# A minibinder against DsbD

The target is the thiol:disulfide interchange protein DsbD from Pseudoxanthomonas, possibly just one domain of it.

Target sequence: MMWHWKQAVAGLLLGALALATPALAQEEVDLDWQWRAEPVAGAPGEVELVATAPIRQGWIVYASGFDAGDFGPRPAKLVVEAGGEPLQPLRSEGAQSRSDRNFAGEYSYTYFAGQATFRQRVRLDAGARQVRGTLAGQSCREASGLCTLFNAPFAVVP

Starting binder: MKAVAKKNSDGKLFVKIEKEDGKVFSFFLKEKLEKTEPPIITLTEREDGSLKAEVTELDEDKKEKLKEELDEAIEEINSLR

All structures and binding outcomes here are computed predictions, with no affinity measurements behind them.

## Strand 3 and its surroundings

In trial 1, the predicted outcome of p.Ser26Glu with p.Leu66Val is a gain in binding, and both edits are carried forward. The binder's Ser26, on strand 3, offers only backbone hydrogen bonding to the target's Cys147. In a shifted pose, Glu26 keeps this and reaches further across the target, forming a salt bridge with Arg74, hydrogen-bonding to Gln138 and resting against Leu149. Helix position 66 makes no lasting contact either way, so the long acidic side chain is the likelier cause.

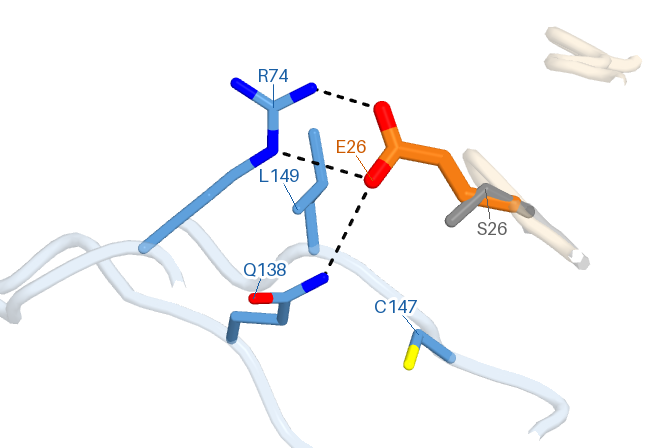
Position 26 in p.Ser26Glu (old side chain gray, new orange) with the target's Arg74, Gln138, Cys147 and Leu149 (blue). In every panel, a dashed line is a polar contact in that particular model; only those that persist from model to model count as bonds in the text.

Trial 2 combines p.Asp10Gly, p.Lys16Glu, p.Phe25Tyr and p.Leu80Ile, and is predicted to fall far below the best design so far. Gly10 only grazes the target's Phe103, where Asp10 packed. Glu16 removes a like charge near the target's Arg74 but finds no steady partner, while Tyr25 and Ile80 keep their predecessors' contacts. The pose moves, and the binder's Asn8, Val24 and Glu26 lose packing. No single edit can be blamed.

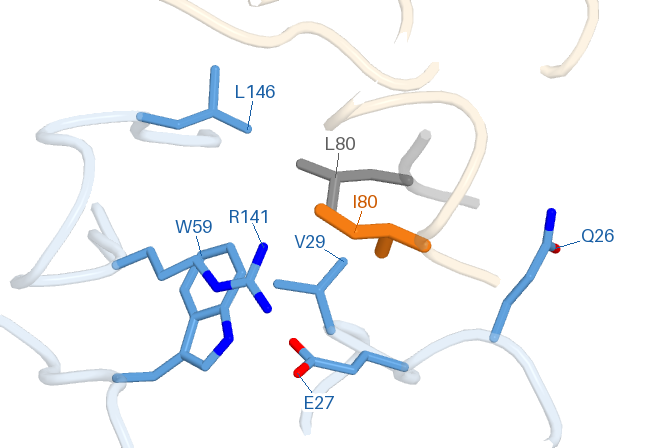
The p.Leu80Ile site with target residues including Glu27, Val29 and Trp59.

In trial 3, p.Phe25Met with p.Glu76Lys is a large predicted loss for binding, leaving no reliable pose. The binder's Phe25 lay against the target's Leu146 and Thr148, and its helix residue Glu76 paired with the target's Arg141 and Ser144. Lysine would put a positive charge beside that arginine, though losing the aromatic ring may also matter.

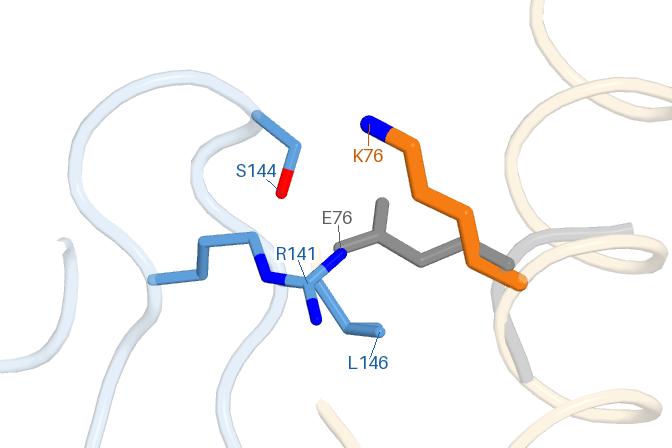
The p.Glu76Lys variant laid onto the earlier pose, with the target's Arg141, Ser144 and Leu146.

## The aromatic patch and the central strand

In trial 4, the modelled outcome of p.Asn8Leu is a gain in binding, and the edit is kept. On the binder's strand 1, Asn8 touched only the target's Phe103, whereas Leu8 also meets Phe71. The binder's Phe14 and Phe28 now settle against that ring too. A nonpolar side chain probably suits these aromatic loop residues better than an amide, completing a hydrophobic cluster.

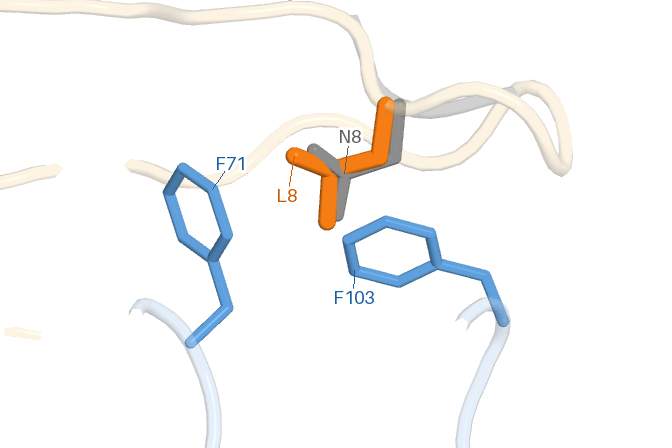
The p.Asn8Leu site with the target's Phe71 and Phe103.

Trial 5, p.Lys23Arg with p.Phe27Gln, is a steep predicted regression from the best design so far, with no dependable pose. The binder's Lys23 formed a salt bridge with the target's Asp30, and its Phe27 covered the target's Leu146. Arginine preserves the charge, so replacing a hydrophobic ring with a polar amide seems the greater disturbance.

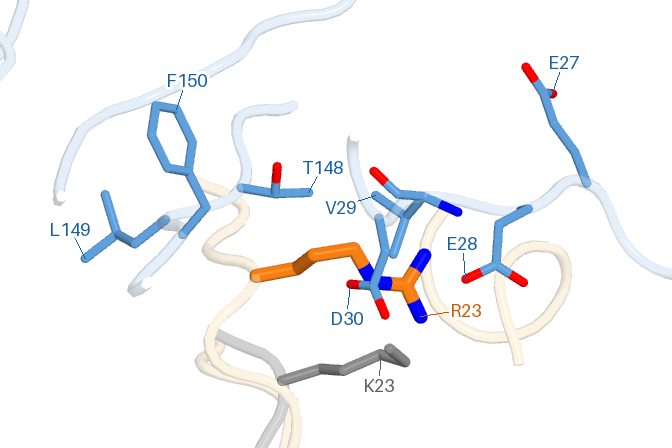
The p.Lys23Arg variant laid onto the earlier pose, with target residues including Val29 and Asp30.

In trial 6, p.Lys6Phe, p.Phe14Tyr, p.Phe25Tyr and p.Ile77Val together are a major computed loss for binding. The binder's Lys6 and Phe14 rested on the target's Phe71, and its Phe25 and Ile77 on the target's Leu146. Both hydrophobic patches are altered at once, and without a trustworthy pose the cause stays open.

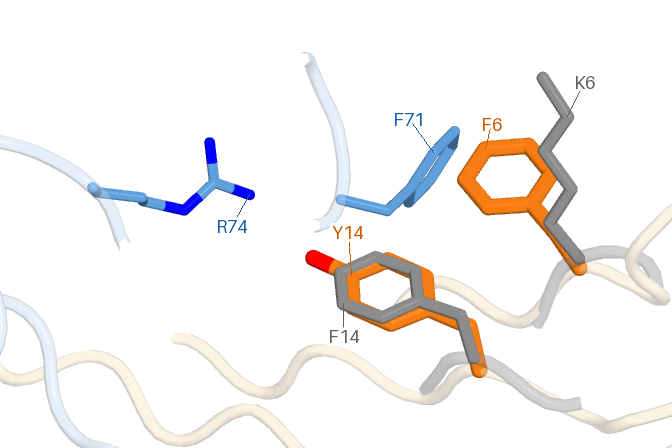
The p.Lys6Phe and p.Phe14Tyr sites, laid onto the earlier pose, with the target's Phe71 and Arg74.

In trial 7, the predicted outcome of p.Phe14Tyr, p.Val24Thr, p.Glu26His and p.Leu80Ile is a large loss of binding, and the model cannot place the binder with confidence. Histidine lacks the negative charge that Glu26 offered the target's Arg74. The other edits add hydroxyls near the target's Phe71 and Leu149 and reshape the side chain on its Trp59. Any of these could contribute.

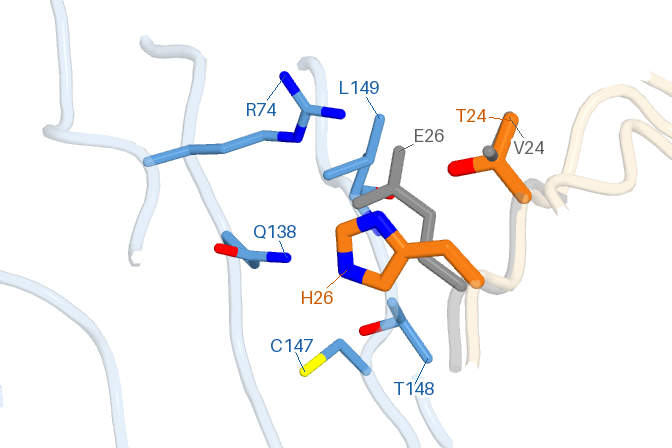
The p.Glu26His and p.Val24Thr sites, laid onto the earlier pose, with target residues including Arg74, Gln138 and Leu149.

Trial 8 pairs p.Phe14Ile with p.Glu26Leu and is expected to bind far worse than the best design so far. No convincing pose emerges. Leucine cannot reproduce Glu26's polar bonds to the target's Arg74 and Gln138, and isoleucine removes a ring from beside its Phe71. Hydrophobicity alone appears insufficient at one or both sites.

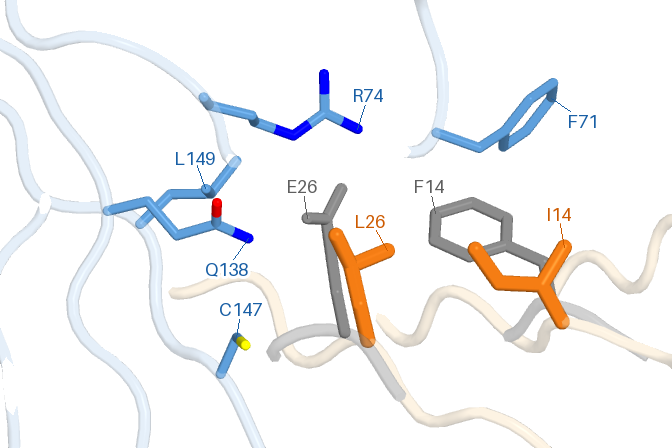
The p.Glu26Leu and p.Phe14Ile sites, laid onto the earlier pose, with target residues including Phe71, Arg74 and Gln138.

## The first strands and the C-terminal end

In trial 9, p.Lys6Gly with p.Arg81Ile is a severe predicted loss for binding, again without a reliable pose. Glycine removes the side chain that lay on the target's Phe71. The binder's terminal Arg81 made backbone hydrogen bonds to the target's Glu27 and Val29, plus a salt bridge with its Glu28 that isoleucine cannot form. The two effects cannot be separated.

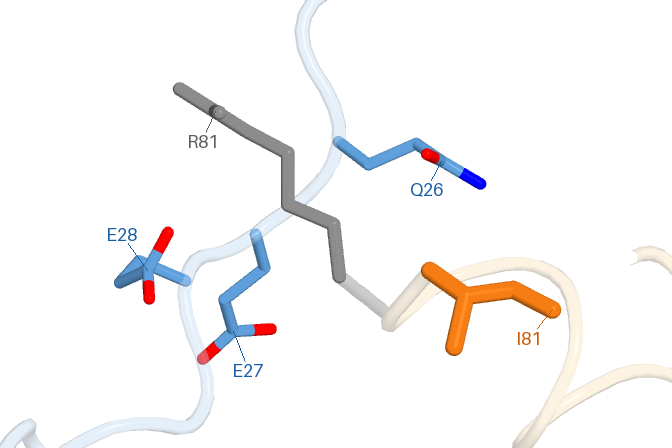
The p.Arg81Ile variant laid onto the earlier pose, with the target's Gln26, Glu27 and Glu28.

In trial 10, the computed outcome of p.Leu8Lys is a loss of binding. Lys8 still reaches the target's Phe71 and Phe103, but the binder's Lys6 loses its contact with Phe71. Leucine has now outperformed both asparagine and lysine, suggesting that this patch prefers a wholly nonpolar partner.

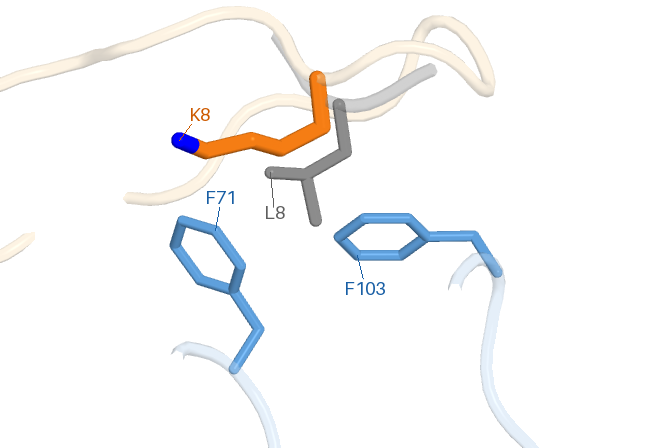
The p.Leu8Lys site with the target's Phe71 and Phe103.

Trial 11 brings p.Lys16Glu, p.Glu20Asn, p.Glu64Lys and p.Ala73His, a predicted improvement on the best design so far, and all four are kept. On the binder's strand 2, Glu16 turns a like-charge encounter with the target's Arg74 into a salt bridge. His73 only brushes the target's Ser144 and Leu146, and positions 20 and 64 make no steady contact. The charge reversal is the most plausible cause, although in trial 2, among different edits, it formed no bridge.

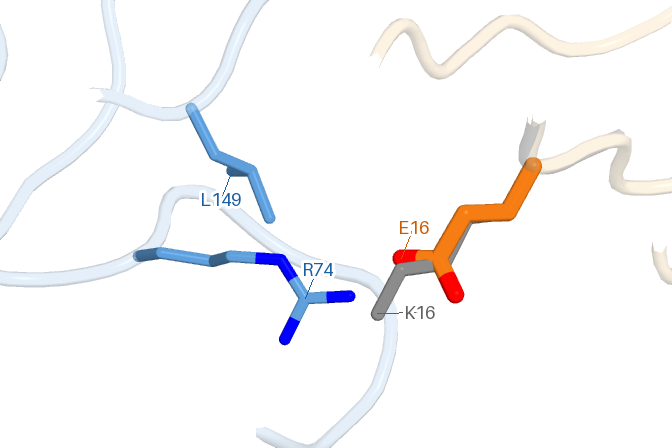
The p.Lys16Glu site with the target's Arg74 and Leu149.

In trial 12, p.Glu16Ala, p.Glu26Asn, p.Glu76Asp and p.Asn78Pro amount to a large modelled loss for binding, with no credible pose. Both acidic partners of the target's Arg74 disappear, and the partner of its Arg141 is shortened. Proline may also distort the end of the helix, where the binder's Asn78 hydrogen-bonded to the target's Gln26. Their individual shares are unknown.

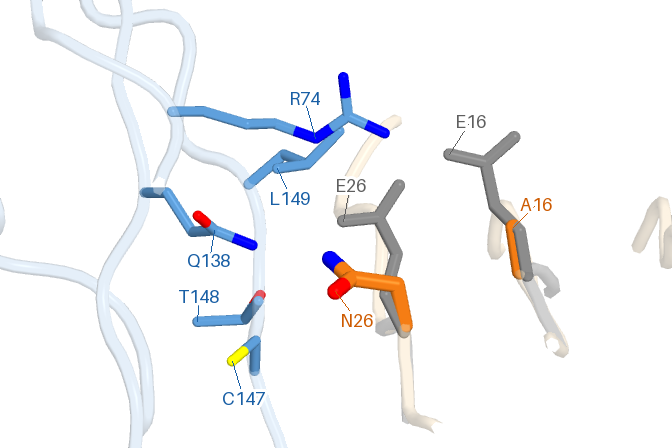
The p.Glu26Asn and p.Glu16Ala sites, laid onto the earlier pose, with target residues including Arg74 and Gln138.

## The edges of the interface

In trial 13, the predicted outcome of p.Ser79Ala is no real change in binding, so serine stays. Both residues hydrogen-bond to the target's Glu27 backbone to backbone, which probably makes the serine hydroxyl dispensable.

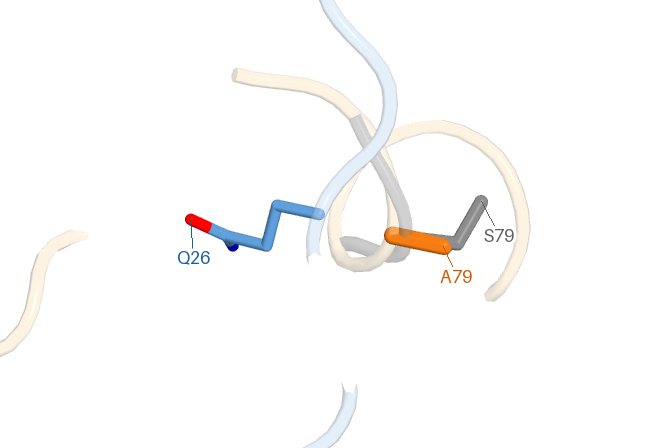
The p.Ser79Ala site with the target's Gln26.

Trial 14, p.Lys23Arg with p.Ile41Leu, is computed to match the best design so far and is not adopted. Like lysine, the binder's Arg23 lies against the target's Val29 and pairs with its Asp30, while position 41 has no steady contact. This tolerance points to p.Phe27Gln as the likely problem in trial 5.

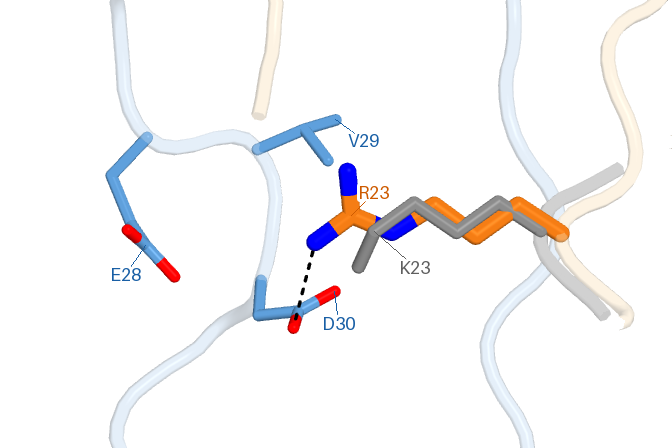
The p.Lys23Arg site with the target's Glu28, Val29 and Asp30.

In trial 15, p.Leu80Lys is a large predicted loss for binding. Lys80 retains leucine's packing on the target's Glu27 and Trp59, adds Val29 and gains a salt bridge with Glu27. However, the binder's Lys23 loses its salt bridge, and its Arg81 loses its backbone hydrogen bonds. Accommodating a charge beside Trp59 may displace the tail, so a new salt bridge can cost more than it brings.

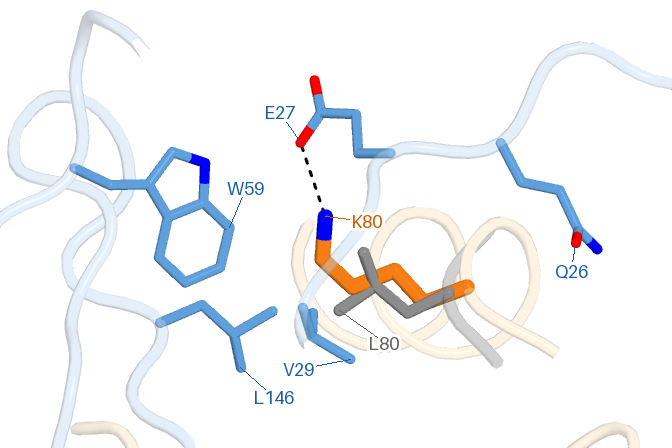
The p.Leu80Lys site, with the old binder laid onto the new pose and target residues including Glu27, Val29 and Trp59.

In trial 16, the modelled outcome of p.Ser9Pro is no real change in binding, and the edit is not kept. In a shifted pose, proline in this binder loop sits against the target's Phe103, which serine only skimmed. The contacts do not explain why this brings no benefit.

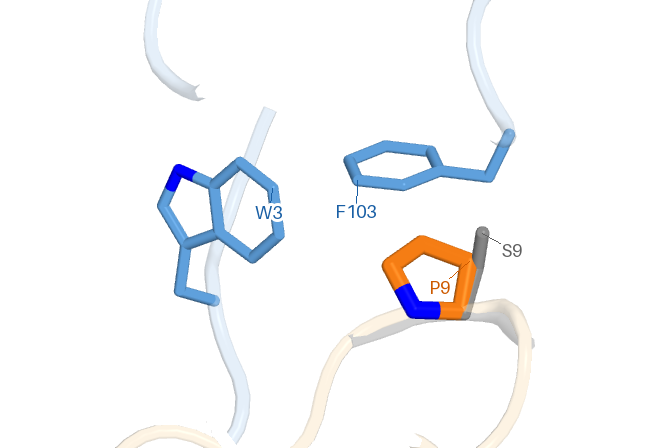
The p.Ser9Pro site, with the old binder laid onto the new pose and the target's Trp3 and Phe103.

## The whole interface

The best design overall comes from trial 11 and carries the edits of trials 1, 4 and 11. It has a confidently modelled interface and is predicted to bind far better than the starting binder.

Final binder: MKAVAKKLSDGKLFVEIEKNDGKVFEFFLKEKLEKTEPPIITLTEREDGSLKAEVTELDEDKKKKVKEELDEHIEEINSLR

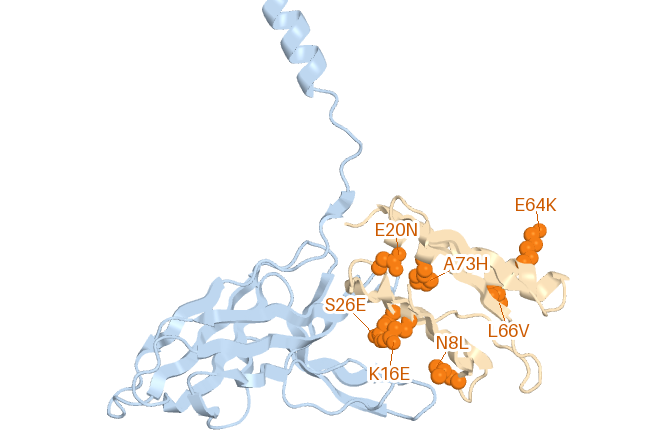
The final complex, with the target pale blue, the binder pale orange and side chains that differ from the start as orange spheres.

The predictions favor a binder whose strand 3 pairs with the target's Cys147–Leu149 backbone, flanked by hydrophobic side chains. The binder's Phe25, Phe27 and Ile77 cover the target's Leu146, and its Leu8, Phe14 and Phe28 gather on the target's Phe71, with Leu8 also reaching Phe103. Leu80 lies on the target's Trp59, and the tail's backbone bonds to the target's Glu27 and Val29.

They also favor matched charges: glutamates at binder positions 16 and 26 for the target's Arg74, glutamate at 76 for its Arg141, and lysine or arginine at 23 for its Asp30. The clearest thing to avoid is lysine at 8 or 80, since each was tested alone. Combined edits also argue, less directly, against a polar residue at 27, against shortening or replacing the paired glutamates, and against any change that loosens the tail's backbone pairing.